Biochemist: How does a small protein grip a site that combines an exposed strand edge, an aromatic patch and many acidic side chains? The target is a DUF600 family protein from Pseudomonadota, and its partner is a 91-residue minibinder.

The target sequence is MVTQDFDLLKQIFELIDSGIVGGYDSFIYEVEVGIGCMEAELTVKKNGVESTDAETDFDSFLIFDLVEQLKENAVRRGEGWHSFVMSYHQGESVKTKFKH

The starting binder is DVLREVLKRLLADDNVSEFVGEITEEEYNALLELLESYAGEVKNGQEVDVEEHFKELARRSGRTGKYKIKKMRLREKDGKYYALVIFREIQ

Co-folded model of the target and the binder:
């Protein structure tokens, strides 16, 4: 695990965690990164119901800035991932997987 | 180029997705004009036919189809222009 990435991923997690207005039992945040852009999908599960249309109040421009930094760090290390998936169940550990 | 990616994603899936990225000044001004017609922002859940404001761009990209923009925000920072679009494809 790379220390500079850990803080960025923690900030992304904290924005999502605090920004799901109705709360959640678990979420999956999927990000595809392009040149100067990203596309994301947030799947929230609560009380047995999954939705990609949960109400949120986090600032996606802040997440984008963090993701751009994460990608810049990876490029400096010679890494070529284009997407990642962050998942979390309440009471468990945050998991992040990168895809090349 | 960025708007082409948004339109491409809207044709692929009926899930709600979010695009965030750098756009051109021309695209920024076109989207700003759209937002001003809706009193400064597209309200959550409001359906928007963006074809009127993207006809030239859609024609150049070859995209057709309908989608629902749930939220759109614009940012200008350090001489660069960005858009945030939350959207769903209409079935």
């Amino acid at each position: 695990m790379v220390t500079q990435d850990f803080d960025l991923l923690k900030q992304i997690f904290e924005l999502i965690d605090s920004g799901i207005v109705g709360g959640y039992d678990s979420f999956i945040y999927e990000v595809e990164v392009g040149i100067g852009c990203m596309e994301a999908e947030l799947t929230v599960k609560k009380n047995g119901v999954e939705s990609t249309d949960a109400e949120t109040d986090f600032d996606s421009f802040l997440i984008f800035d963090l993701v751009e930094q994460l990608k810049e760090n990876a490029v400096r290390r010679g890494e070529g991932w284009h997407s990642f998936v962050m998942s979390y169940h309440q009471g468990e550990s945050v998991k992040t997987k990168f895809k090349h | 180029d960025v708007l082409r990616e948004v339109l491409k994603r809207l044709l692929a899936d009926d899930n709600v997705s979010e695009f965030v990225g750098e756009i051109t000044e021309e695209e920024y001004n076109a989207l700003l004009e759209l937002l001003e017609s809706y009193a400064g922002e597209v309200k959550n859940g409001q359906e928007v036919d963006v074809e009127e404001h993207f006809k030239e761009l859609a024609r150049r990209s070859g995209r057709t189809g309908k989608y629902k923009i749930k939220k759109m925000r614009l940012r200008e920072k350090d001489g660069k222009y960005y858009a945030l679009v939350i959207f769903r494809e209409i079935q």

Structural biologist: Every structure and outcome here is a computed prediction, with no experimental test behind it. At the start, the binder's first strand pairs with the backbone of target Gly36, Met38 and Ala40. Its sheet covers Phe61 and Phe64 on a target helix, while basic side chains reach nearby target aspartates.

Biochemist: What follows from changing binder Arg9 to Lys and Arg75 to Phe?

Structural biologist: Decline, and a large one, in predicted binding. Helical position 9 has no lasting target contact either way. On the second strand, Arg75 lies against target Phe61 and forms a salt bridge with target Asp65. Phe keeps only the packing, and the binder shifts. The lost charge pair is a plausible cause, though not isolated. The start remains the incumbent, the best design so far.

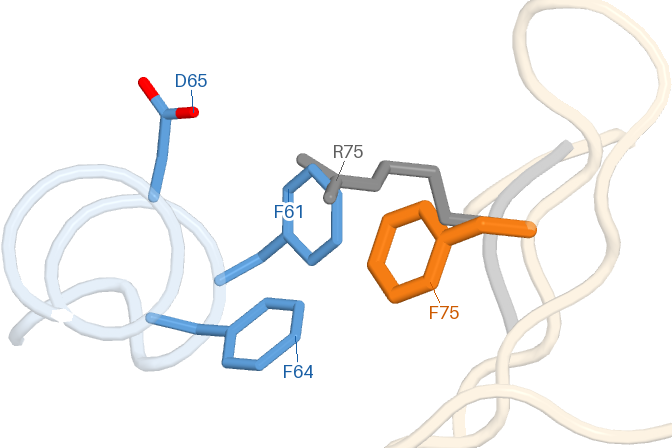
Binder Arg75 to Phe beside target Phe61, Phe64 and Asp65, with the old side chain gray, the new one orange and target residues blue. Here and below, any dashes link polar atoms that lie close in one sampled model; the text follows the consensus of the predictions, so the two can differ.

Biochemist: What is your verdict on Arg75 to Tyr alone?

Structural biologist: Unfavourable; modelled binding goes down. Tyr still meets target Phe61 and hydrogen-bonds to target Asp59, but the Asp65 bridge disappears and the binder again moves. An aromatic ring apparently cannot stand in for the positive charge.

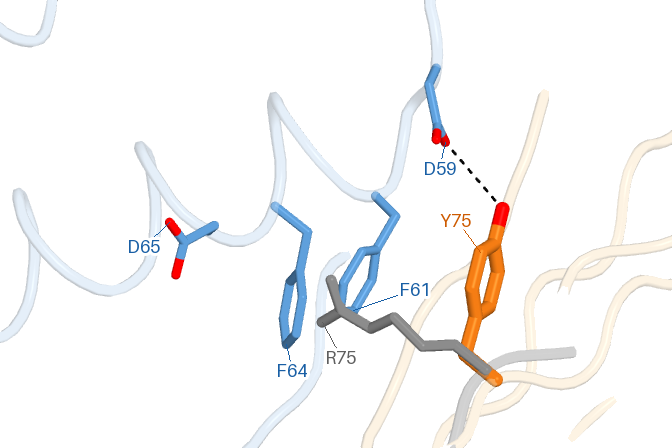
Binder Arg75 to Tyr, with target Asp59, Phe61, Phe64 and Asp65.

Biochemist: Is the binder improved by Val20 to Ile with Lys70 to Tyr?

Structural biologist: It appears so in the predictions, making this the incumbent. On the first strand, Ile20 keeps the backbone bond to target Met38 and contact with both phenylalanines, while its side chain meets target Ser60 instead of Met38. On the second, Tyr70 gives up a salt bridge to target Asp53 and finds no steady partner. The larger Ile may fill the patch better, but the two replacements are not separated.

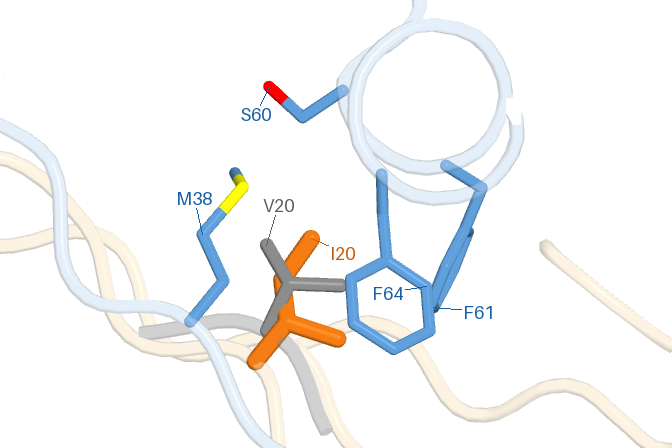
Binder Val20 to Ile, with target Met38, Ser60, Phe61 and Phe64.

Biochemist: Give me a verdict on Arg73 to Ala.

Structural biologist: Improvement, as computed, and it carries forward. This second-strand position loses its salt bridge to target Asp59 but still touches target Phe61. Binder Arg88 and Glu89 gain contacts with target Asp53. Perhaps the small side chain lets the sheet settle more comfortably, outweighing the lost charge pair.

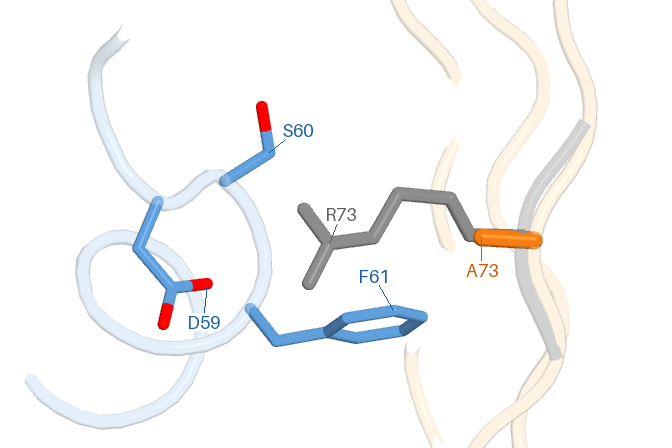
Binder Arg73 to Ala, with target Asp59, Ser60 and Phe61.

Biochemist: How do you judge Glu22 to Asn with Arg88 to Leu?

Structural biologist: Unfavourably; expected binding falls. First-strand position 22 keeps its backbone bond to target Gly36. On the third strand, Leu88 still rests against target Asp53 but cannot supply arginine's hydrogen bond to the backbone of target Ala54. Binder Glu89 also loses its backbone bond to Asp53. That points toward Leu88 without clearing Asn22.

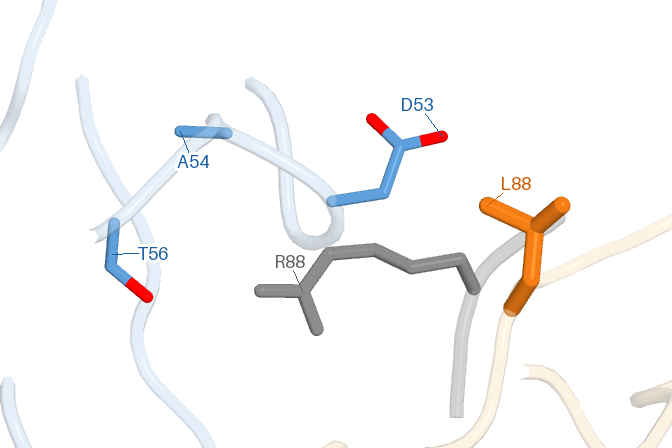
Binder Arg88 to Leu, with target Asp53, Ala54 and Thr56.

Biochemist: Does Ser17 to Met improve the binder?

Structural biologist: It appears not; predicted binding worsens sharply. Ser17, on the first strand, pairs its backbone with target Ala40 and hydrogen-bonds to the backbone of target Leu42. Met loses both, retaining only the packing against target Glu41. The binder shifts and its Arg75 salt bridge breaks, suggesting little room for a long side chain here.

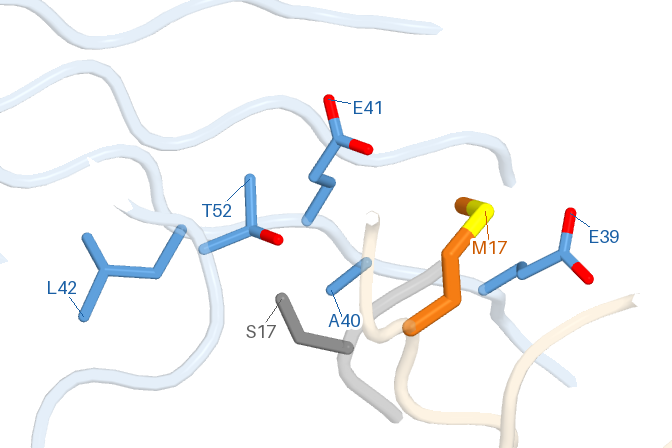
Binder Ser17 to Met, with target Glu39, Ala40, Glu41, Leu42 and Thr52.

Biochemist: How would you sum up Lys68 to Tyr?

Structural biologist: A decline in modelled binding. Neither residue at this second-strand position holds a target contact. Elsewhere, binder Glu89 loses its backbone bond to target Asp53, while binder Ser17 and Ile20 gain contacts. These mixed changes do not explain the result.

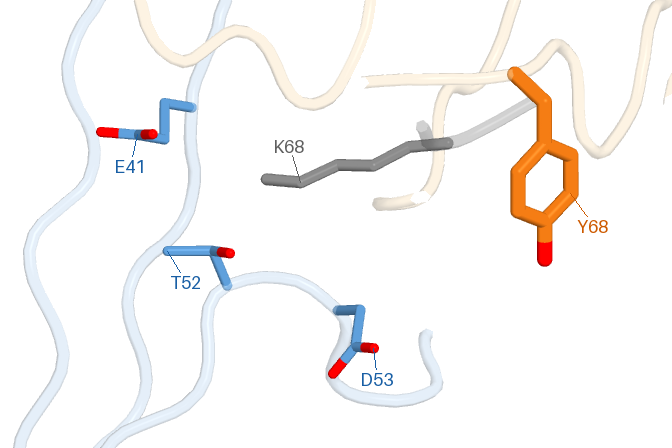
Binder Lys68 to Tyr, with target Glu41, Thr52 and Asp53.

Biochemist: What verdict goes to Ser17 to Phe with Arg75 to Met?

Structural biologist: Strongly unfavourable; predicted binding drops far below the incumbent's. The binder cannot be placed reliably, so its new contacts are unknown. Phe may crowd the strand pairing around position 17, and Met cannot form the salt bridge to target Asp65. Either could contribute.

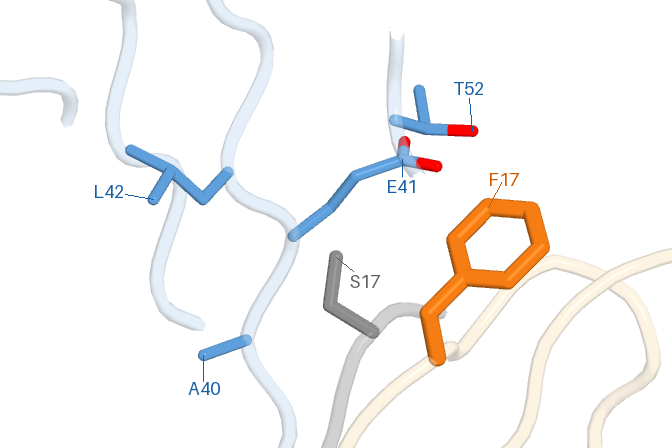
Binder Ser17 to Phe, laid onto the incumbent's pose, with target Ala40, Glu41, Leu42 and Thr52.

Biochemist: Is the design better with Tyr67 to Arg and Glu89 to Asn?

Structural biologist: It is predicted to be, and becomes the incumbent. Both positions lie in loops. Tyr67 has no steady partner, whereas Arg forms a salt bridge with target Glu41. Asn89 removes a negative charge beside target Asp53, keeps the backbone bond to it, and adds hydrogen bonds to target Thr52 and Asp53. Binder Lys71 also pairs with target Glu55. Both replacements seem suited to an acidic surface, but their contributions are not separated.

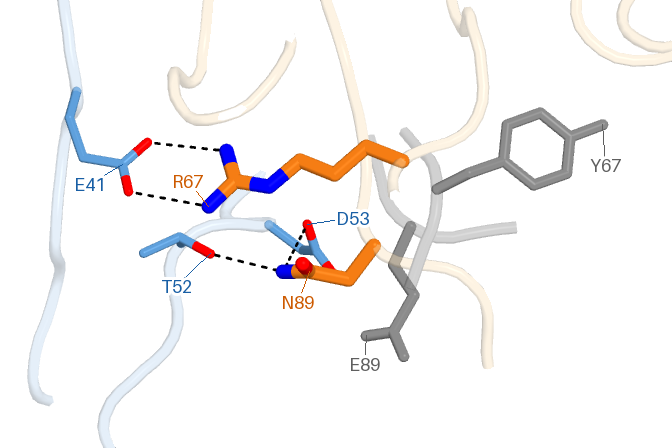
Binder Glu89 to Asn and Tyr67 to Arg, with target Glu41, Thr52 and Asp53.

Biochemist: What effect comes from Asp13 to His with Asn89 to Glu?

Structural biologist: None to speak of in computed binding, so the incumbent stays. In its loop, His13 turns a like-charge encounter with target Glu39 into a hydrogen bond. Glu89 loses the side-chain bond to target Asp53 but keeps the other contacts. A gain and a loss might cancel, or both may be small.

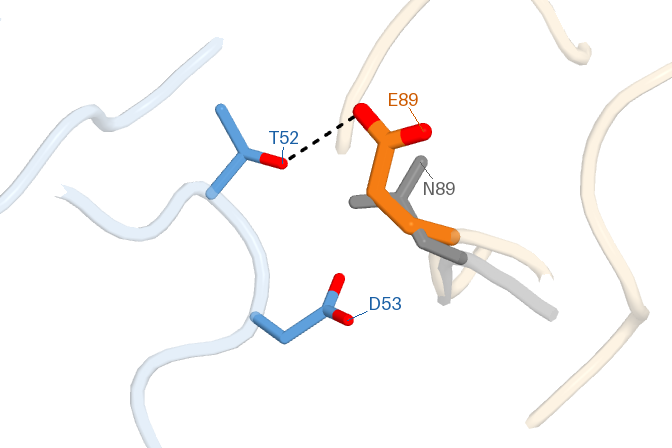
Binder Asn89 to Glu, with target Thr52 and Asp53.

Biochemist: How do you rate Lys71 to Arg, Ala73 to Met and Asn89 to Arg together?

Structural biologist: Very unfavourably; expected binding falls steeply. On the second strand, Arg71 loses the bridge to target Glu55 despite keeping the charge, and Met73 puts more bulk against target Phe61. Arg89 loses the side-chain bond to target Asp53. No single culprit emerges, but extra positive charge evidently guarantees nothing.

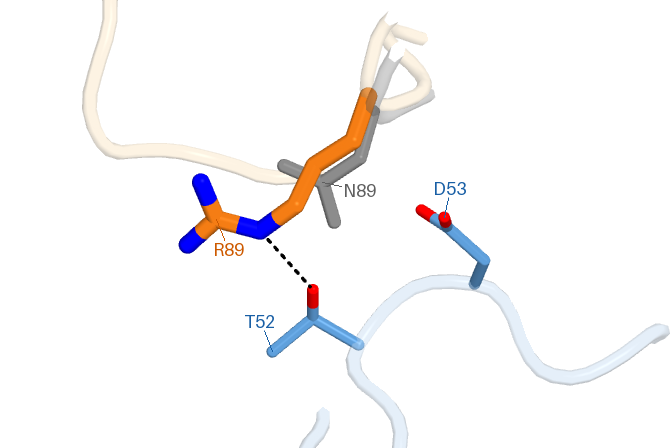
Binder Asn89 to Arg, with target Thr52 and Asp53.

Biochemist: Does Phe54 to Trp with Asn89 to Glu help?

Structural biologist: It appears not; predicted binding hardly changes. Binder position 54, in the third helix, makes no persistent target contact with either ring. Glu89 keeps its packing and backbone bond with target Asp53 but loses asparagine's side-chain hydrogen bonds. The incumbent stands.

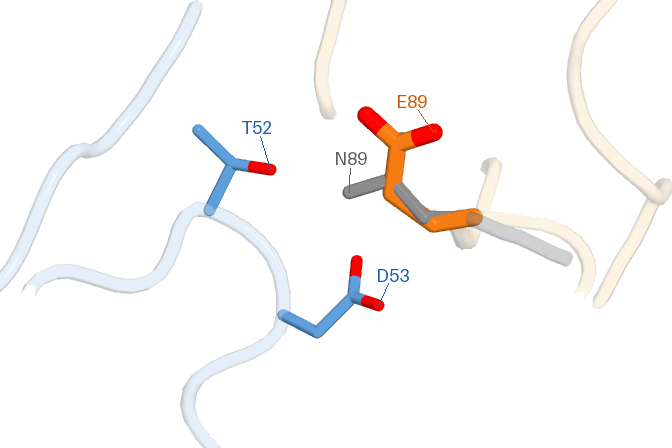
Binder Asn89 to Glu, shown beside target Thr52 and Asp53.

Biochemist: What is your word for Ile20 to Met with Glu22 to Lys?

Structural biologist: Decline, a steep one, in modelled binding. Both positions keep their backbone bonds to the target. Met20 still meets both target phenylalanines but packs against target Met38 instead of Ser60, and binder Tyr70 and Lys71 lose their bonds to target Glu55. Branched Ile may seat the sheet better than flexible Met, although the charge reversal at position 22 could also matter.

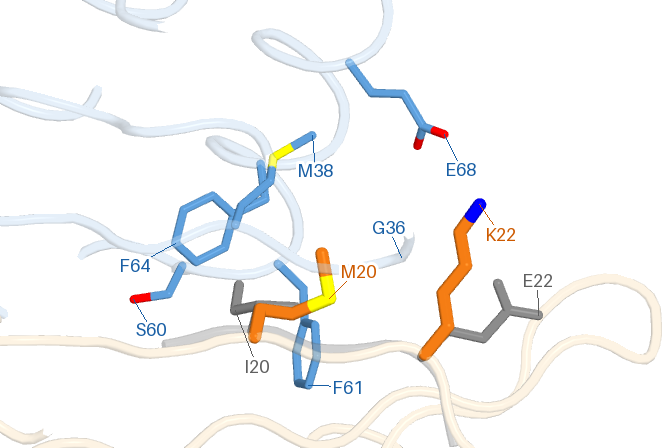
Binder Ile20 to Met and Glu22 to Lys, with target Gly36, Met38, Ser60, Phe61, Phe64 and Glu68.

Biochemist: What is the verdict on Asp13 to His, Phe54 to Trp and Gly65 to Leu?

Structural biologist: Favourable; computed binding goes up, and all three carry forward. His13 hydrogen-bonds to target Glu39 and lies against it, where Asp places a like charge. Binder positions 54 and 65, the latter in a loop, have no lasting partner on the target before or after. Binder Phe19 gains packing with target Met38, and binder Tyr70 with target Glu55. Relieved repulsion is plausible, but His13 also appears in a design with no net gain, so it cannot take sole credit.

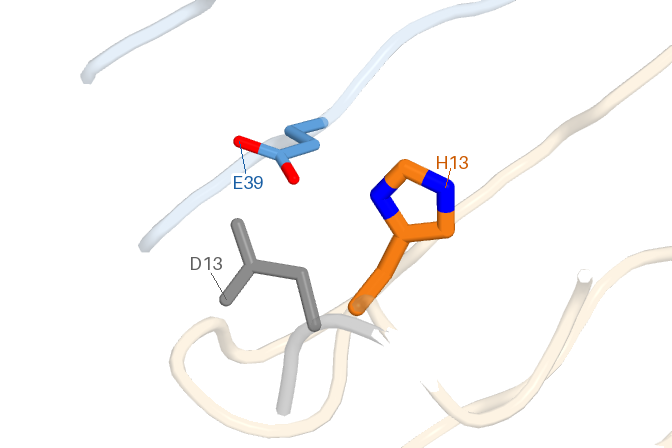
Binder Asp13 to His, with target Glu39.

Biochemist: Is the binder improved by Asn89 to Pro?

Structural biologist: It appears not; predicted binding is about level, and Asn stays. Proline has neither a backbone NH nor a polar side chain, so it loses the hydrogen bonds to target Thr52 and Asp53 and only grazes them. Those bonds seem to add little on balance.

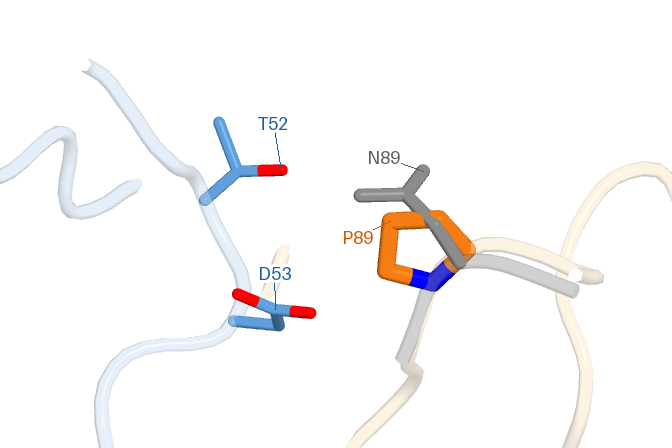
Binder Asn89 to Pro, with target Thr52 and Asp53.

Biochemist: What is the consequence of Arg67 to Thr?

Structural biologist: None of note in expected binding, so Arg stays. Thr gives up the salt bridge to target Glu41, and binder Ser17 loses its hydrogen bonds to the same residue. These contacts appear dispensable here.

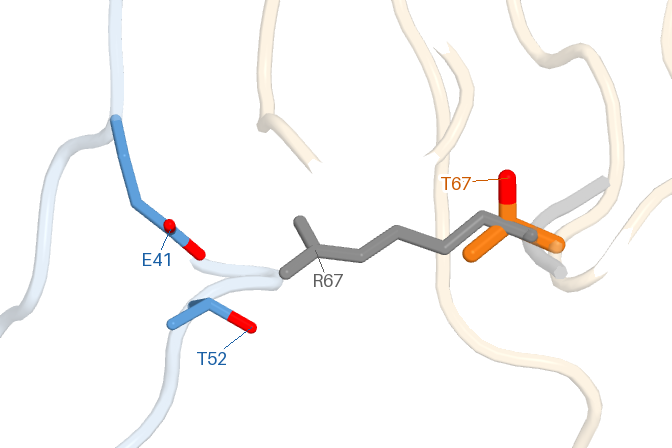
Binder Arg67 to Thr, with target Glu41 and Thr52.

Biochemist: Which design ranks highest overall?

Structural biologist: The incumbent, which differs from the start by His13, Ile20, Trp54, Leu65, Arg67, Tyr70, Ala73 and Asn89. It is predicted to bind far better than the start, and its interface is modelled with confidence.

Its sequence is DVLREVLKRLLAHDNVSEFIGEITEEEYNALLELLESYAGEVKNGQEVDVEEHWKELARRSGRTLKRKIYKMALREKDGKYYALVIFRNIQ

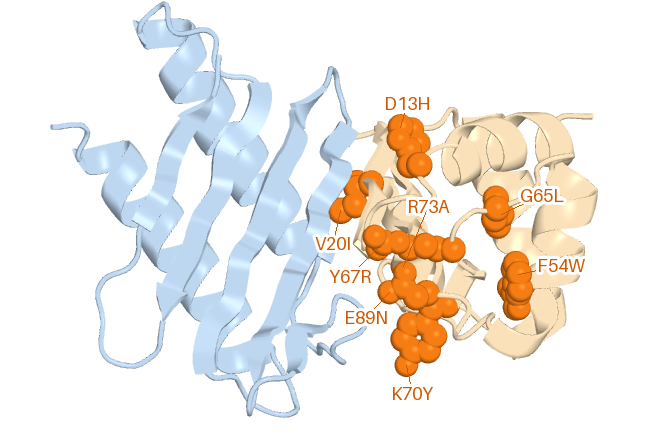
The whole final complex, with the target pale blue, the binder pale orange and side chains that differ from the start as orange spheres.

Biochemist: So what does this target want from a binder?

Structural biologist: The predictions favour a binder strand, positions 17 to 22, paired with the target backbone from Gly36 to Ala40, with a small Ser at 17 and a branched hydrophobic side chain at 20 over target Phe61 and Phe64. Binder Tyr82, Leu84 and a small Ala73 complete that cover. Around it, they favour well-placed basic groups: Arg75 at target Asp65 most clearly, and probably Lys71 at target Glu55 and Arg88 by target Asp53. Non-acidic residues at binder positions 13 and 89 accompany gains, though 89 tolerates several side chains and 67 accepts Thr. They argue against bulk at 17 and against removing the charge at 75 and, less certainly because those replacements come in combinations, against Met at 20 or 73 and Leu at 88.